Q: The surface this nanobody covers is a set of strands, with a loop and a short helical stretch alongside, on a DUF2262 domain-containing protein from Pseudoglutamicibacter cumminsii.

The target sequence is: MNYEFHDFETLVEIPGEGQVRLILSDDLDAAYAPLSPEMTARIAEALEKAPEWLAVARQRIREEFPDGEEPELTSVCVLSEPPEPLRFGVSFWLAEDRDHGRGLQFAATETEGYTVVEYGGAEVAFY

The starting nanobody is: EVQLQESGGGLVQAGGSLRLSCAASGRTSSIPRIGWFRQAPGKEREFVAEINWIGGSTYYADSVKGRFTISRDNAKNTVYLQMNSLKPEDTAVYYCAATDIRTFEPAYWGQGTQVTVSS

How does the binder sit there?

A: Its CDR1 lies by the target's E9 and R21, CDR2 runs from L11 past E72 to W93 and R98, and CDR3 reaches across to F126. Numbering is sequential along each chain, with no antibody scheme. All structures and binding outcomes here are computational estimates, and none has been measured. Each round alters the parent, the best binder so far.

Q: In the first round, is the P32->L/N52->D variant predicted to bind more strongly?

A: No, it appears to bind far more weakly, with no reliable pose. In the parent, P32 grazes target R21 and T74, and N52 hydrogen-bonds to target E72. Aspartate would put one negative charge beside another, but the two changes cannot be judged separately.

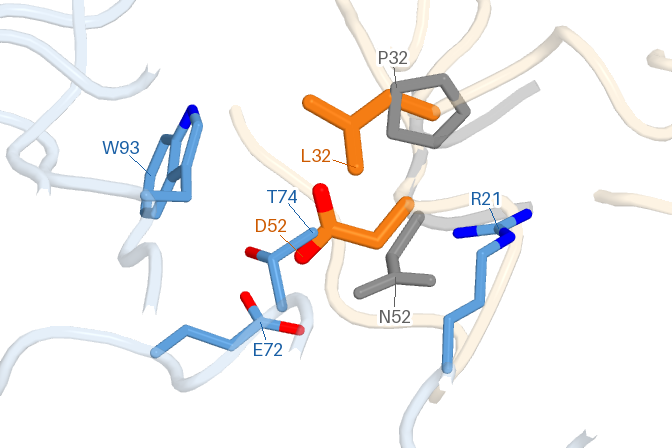
N52->D and P32->L laid onto the parent's pose near target R21, E72, T74 and W93, with old side chains gray, new ones orange and target residues blue. Here and below, any dashes link polar atoms that lie close in one sampled model; a bond that most other predictions lack is treated as absent in the text.

Q: Does P32->F/I34->M/T99->I reduce predicted binding?

A: Yes, greatly. F32 rests against target T74 and W93, while positions 34 and 99 make no lasting target contact before or after. However, binder S30 loses its hydrogen bond to target E9, and binder R102 its backbone bond to target E123, which may reflect a shift in the loops.

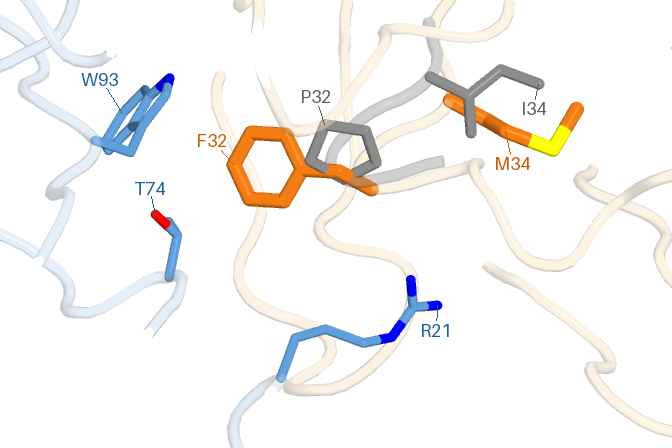
P32->F and I34->M with target R21, T74 and W93.

Q: Claim: S30->N/E105->F and the parent are predicted to bind about equally. True or false?

A: False; the variant is predicted to bind much worse, and its placement is uncertain. It replaces the serine that bonds to target E9 and a glutamate that only brushes target D99. Either change could be responsible.

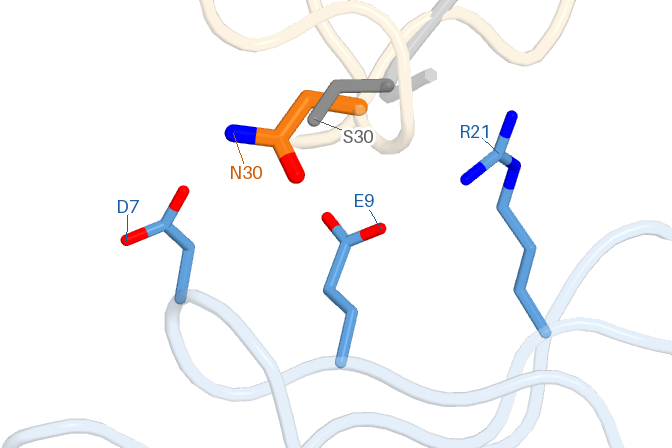
S30->N with target D7, E9 and R21.

Q: Is N52->S/S57->Q expected to bind more strongly?

A: No, far more weakly. Both original residues hydrogen-bond to target E72. S52 preserves its bond, but Q57 scarcely reaches that glutamate, suggesting that the short serine fits position 57 better.

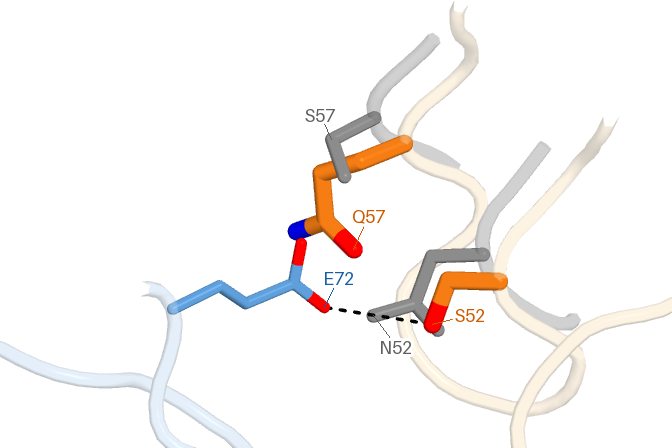
N52->S and S57->Q around target E72.

Q: Does S30->Y/R102->W/F104->L reduce modelled binding?

A: Yes, sharply, and no dependable pose emerges. In the parent, S30 bonds to target E9, R102 lies against target F126, and F104 nestles among target T74, F92, W93, H100, G101 and A122. Leucine may fill that pocket poorly, though three contact sites change at once.

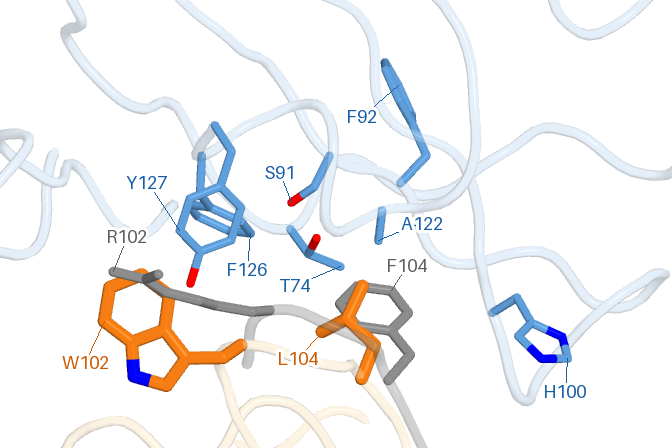
F104->L and R102->W with target residues including F92, H100, A122 and F126.

Q: Claim: R33->L/I54->Q/Y59->W is computed to bind about as well as the parent. True or false?

A: False; it comes out much worse. L33 still touches target W93 but cannot form arginine's salt bridge to target E72. Polar Q54 only skims target L11, Q19 and R21, where isoleucine packed. W59 keeps tyrosine's partners, target W93, A95 and R98. The binder's bonds from S30 to E9 and from R102 to E123 also disappear.

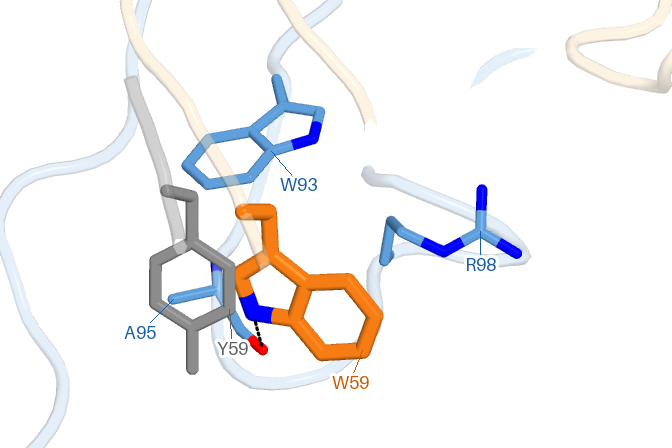
Y59->W with target W93, A95 and R98.

Q: Is Y59->H/T103->V predicted to bind more strongly?

A: No, more weakly. The smaller H59 holds target W93 but lets go of A95 and R98, and V103 loses threonine's faint touch on target D99 and H100. Binder F104 trades H100 for D99, while binder E50 loses its salt bridge to target R98 and S30 its bond to E9. A larger ring at 59 may help hold the target's loop.

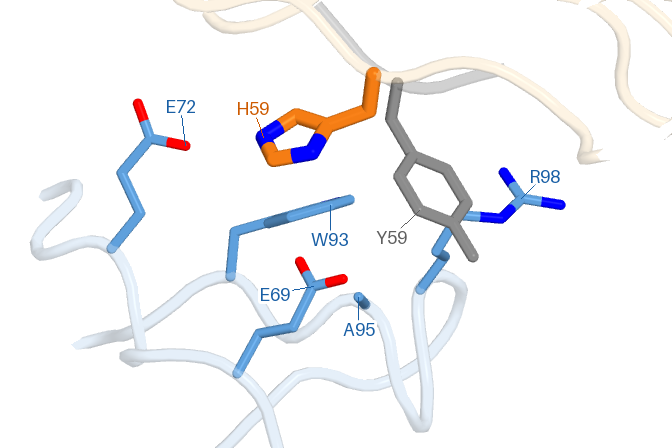
Y59->H with target residues including W93, A95 and R98.

Q: Does S30->Y/E50->L reduce expected binding?

A: Yes, heavily, leaving no trustworthy pose. The parent's E50 hydrogen-bonds to target W93 and pairs with target R98, and leucine can do neither. Position 30 also swaps its small partner for target E9 for a bulky ring, so the cause is unresolved.

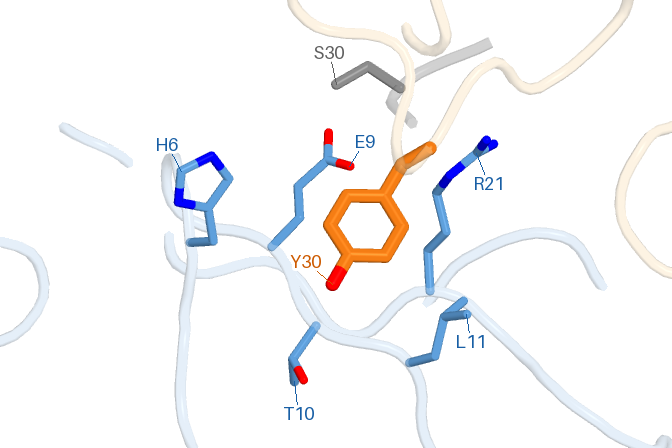
S30->Y with target residues including E9, L11 and R21.

Q: Claim: S30->L/F104->G/E105->D matches the parent in predicted binding. True or false?

A: False; it is predicted to be far worse and cannot be placed with confidence. Glycine removes the ring from the target pocket around H100 and A122, and leucine has no hydroxyl for target E9. These seem likelier causes than shortening E105, which hardly meets the target.

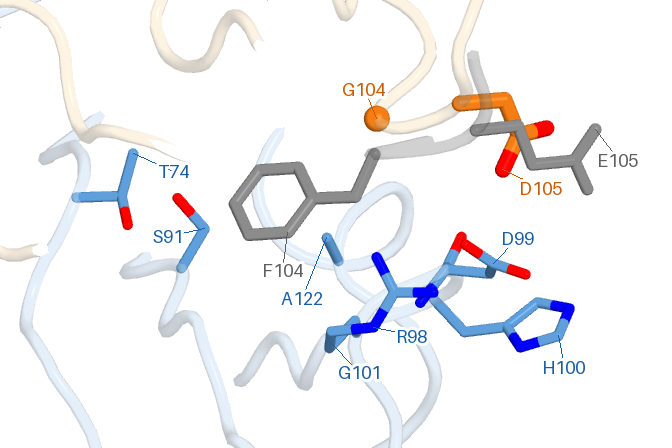
F104->G and E105->D laid onto the parent's pose near target residues including T74, D99, H100 and A122.

Q: Is S30->K/R33->T/N52->S modelled to bind more strongly?

A: No, far more weakly, without a settled pose. Lysine might in principle pair with target E9, as S30 does by hydrogen bond. But threonine gives up R33's charge pairing with target E72, and N52, another partner of E72, is shortened too.

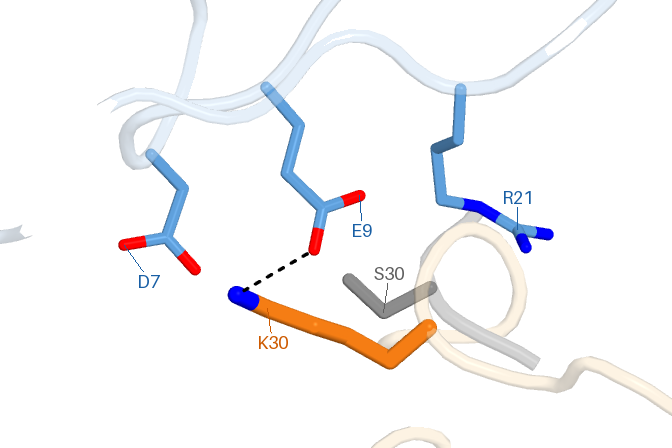
S30->K with target D7, E9 and R21.

Q: Does P32->F/N52->D/G55->R reduce predicted binding?

A: No, it increases it, and this becomes the parent. G55 had no stable contact, whereas R55 hydrogen-bonds to the target backbone at E17, Q19 and L73 and forms a salt bridge with E72. F32 leans on target T74 and W93, and binder R102 gains a salt bridge to target E9.

There are costs: D52 sits near the like-charged E72, and the binder loses the contacts of S30 with E9, R33 with E72 and I54 with R21. Since F32 and D52 each appeared in a weaker variant, R55 is the likeliest source of the gain, though it is not isolated.

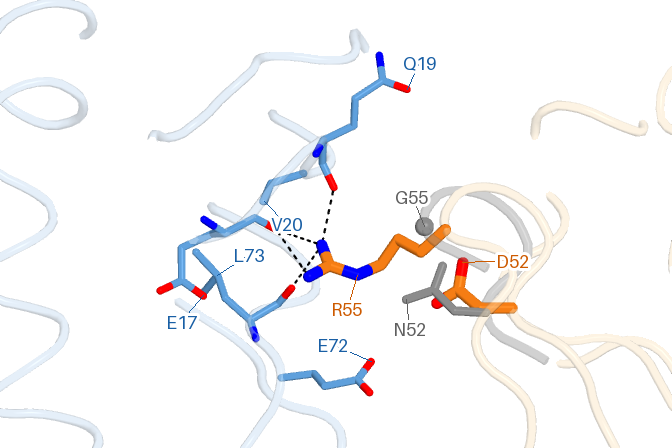
G55->R and N52->D with target E17, Q19, V20, E72 and L73.

Q: Claim: R27->E/R55->K and this new parent are predicted to bind about equally. True or false?

A: False; the variant is predicted to bind better and is carried forward. K55 retains all three backbone bonds without the salt bridge to target E72, and E27 gives up arginine's salt bridge to target D7. The contacts do not explain the gain, but they suggest neither bridge is essential.

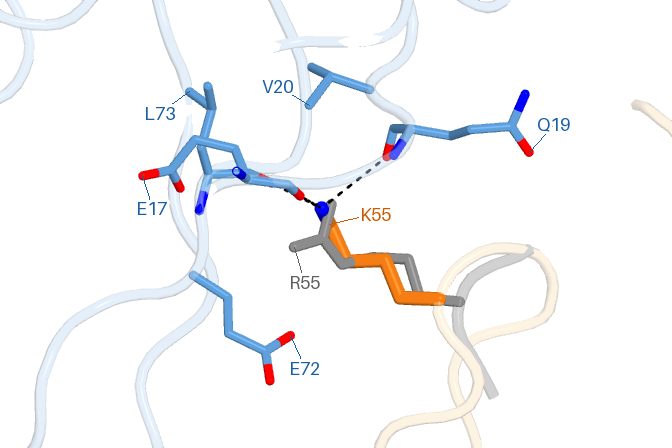
R55->K with target E17, Q19, V20, E72 and L73.

Q: Is F32->W/F104->Y expected to bind more strongly?

A: No, more weakly. W32 touches target W93 as well as T74. Y104 hydrogen-bonds to the backbone of target F92 and touches D99, but gives up phenylalanine's packing against F92 and W93. Binder K55 also loses its bond to target Q19. The added hydroxyl may seat the ring less well, although W32 could contribute.

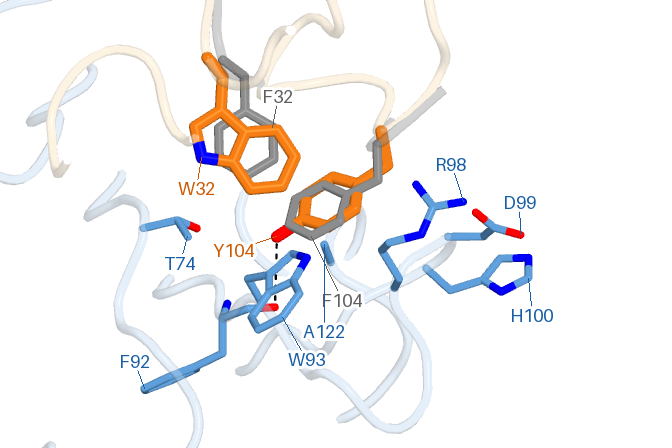
F104->Y and F32->W with target residues including T74, F92, W93 and H100.

Q: Does F32->W/E50->F reduce computed binding?

A: Yes, drastically, and the pose becomes unreliable. The parent's F32 rests on target T74, and its E50 pairs with target R98. W32 still allowed a pose in the previous round, so losing that acid to a bulky ring is the stronger suspect.

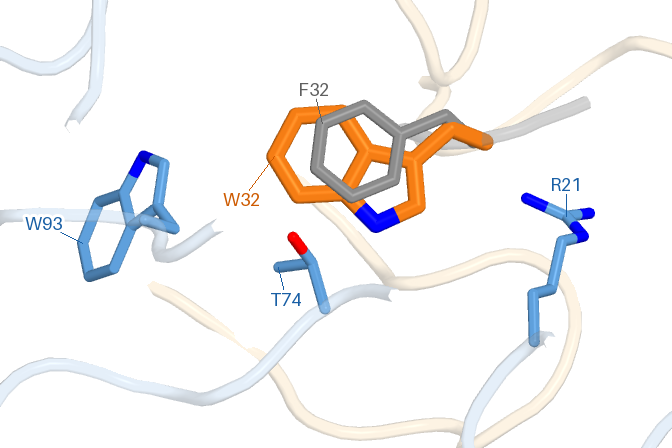
F32->W with target R21, T74 and W93.

Q: Claim: S30->L/K55->A leaves predicted binding about the same. True or false?

A: False; the prediction is much worse. Position 30 just grazes target R21 either way, but alanine loses all of lysine's backbone bonds. Binder S57 also releases target E72, and binder Y59 releases target A95 and R98, although F104 picks up target T74. This suggests that the long basic side chain anchors CDR2.

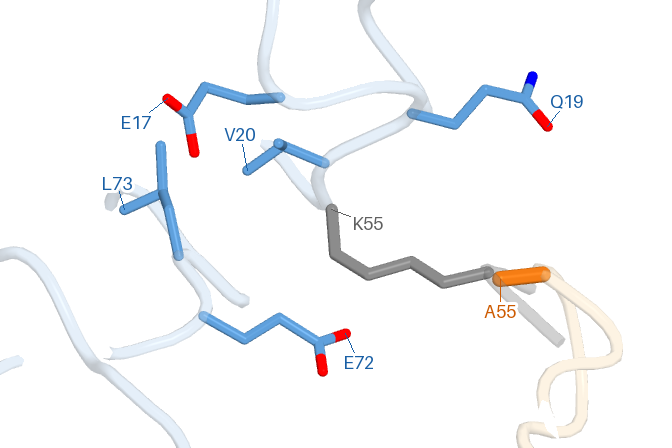
K55->A with target E17, Q19, V20, E72 and L73.

Q: Is I31->Q/T99->I predicted to bind more strongly?

A: Yes, it appears to, and it becomes the parent. Q31 only brushes target E9, and position 99 still has no steady contact. The backbone bonds from binder positions 29 and 31 to target R21 give way to one from S30, and F32 leaves target T74. Binder D52 gains a salt bridge to R21, and E50 packs against target W93. The benefit is probably indirect, through reseating of the loops, and cannot be assigned to either change.

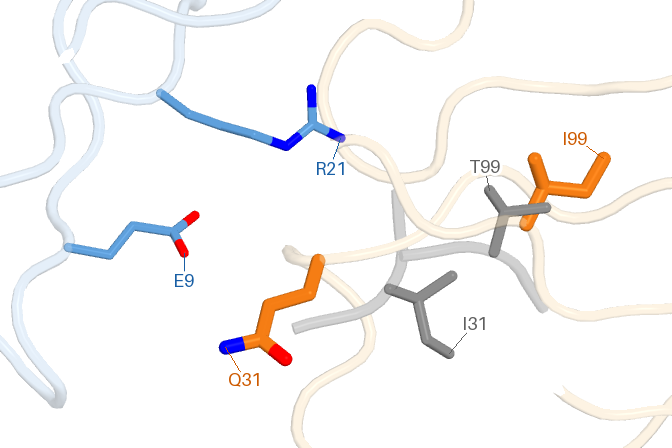
I31->Q and T99->I with target E9 and R21.

Q: Does K55->N/R102->Y/F104->E reduce predicted binding?

A: Yes, severely, with no credible pose. Asparagine is probably too short for K55's backbone bonds, tyrosine replaces the arginine lying on target F126, and glutamate puts a charge in F104's pocket beside target D99. Any of these could contribute.

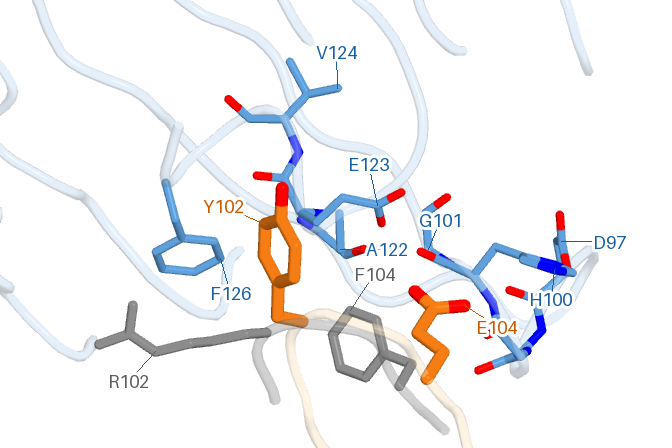
F104->E and R102->Y laid onto the parent's pose near target residues including F92, D99, H100, E123 and F126.

Q: Which design is best overall?

A: The one from round sixteen, which differs from the start by R27->E/I31->Q/P32->F/N52->D/G55->K/T99->I. It is predicted to bind far better than the start, with a confidently modelled interface.

Its sequence is: EVQLQESGGGLVQAGGSLRLSCAASGETSSQFRIGWFRQAPGKEREFVAEIDWIKGSTYYADSVKGRFTISRDNAKNTVYLQMNSLKPEDTAVYYCAAIDIRTFEPAYWGQGTQVTVSS

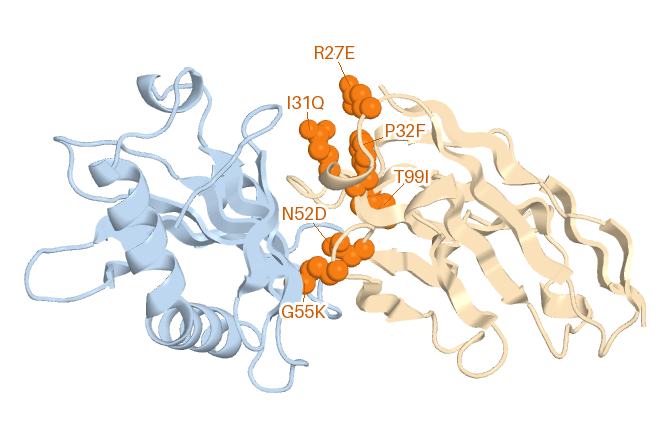
The final complex, with the target pale blue, the binder pale orange and side chains that differ from the start as orange spheres.

Q: What does this target want from a binder?

A: The predictions favor a long basic side chain at binder position 55, reaching the target backbone at E17, Q19 and L73, and phenylalanine at 104, in the pocket by target F92, W93 and H100. They favor glutamate at 50 and tyrosine at 59 against target W93 and R98, with R33 and S57 meeting target E72. Binder D52 is accommodated near E72 in designs that also have a basic residue at 55, and can pair with target R21. A small serine at 30 by target E9, isoleucine at 54 on target L11 and arginine at 102 on target F126 complete the interface.

The predictions argue against shortening 55, replacing F104, making 50 hydrophobic or enlarging 30. Because every round combines changes, these preferences remain inferences about individual positions.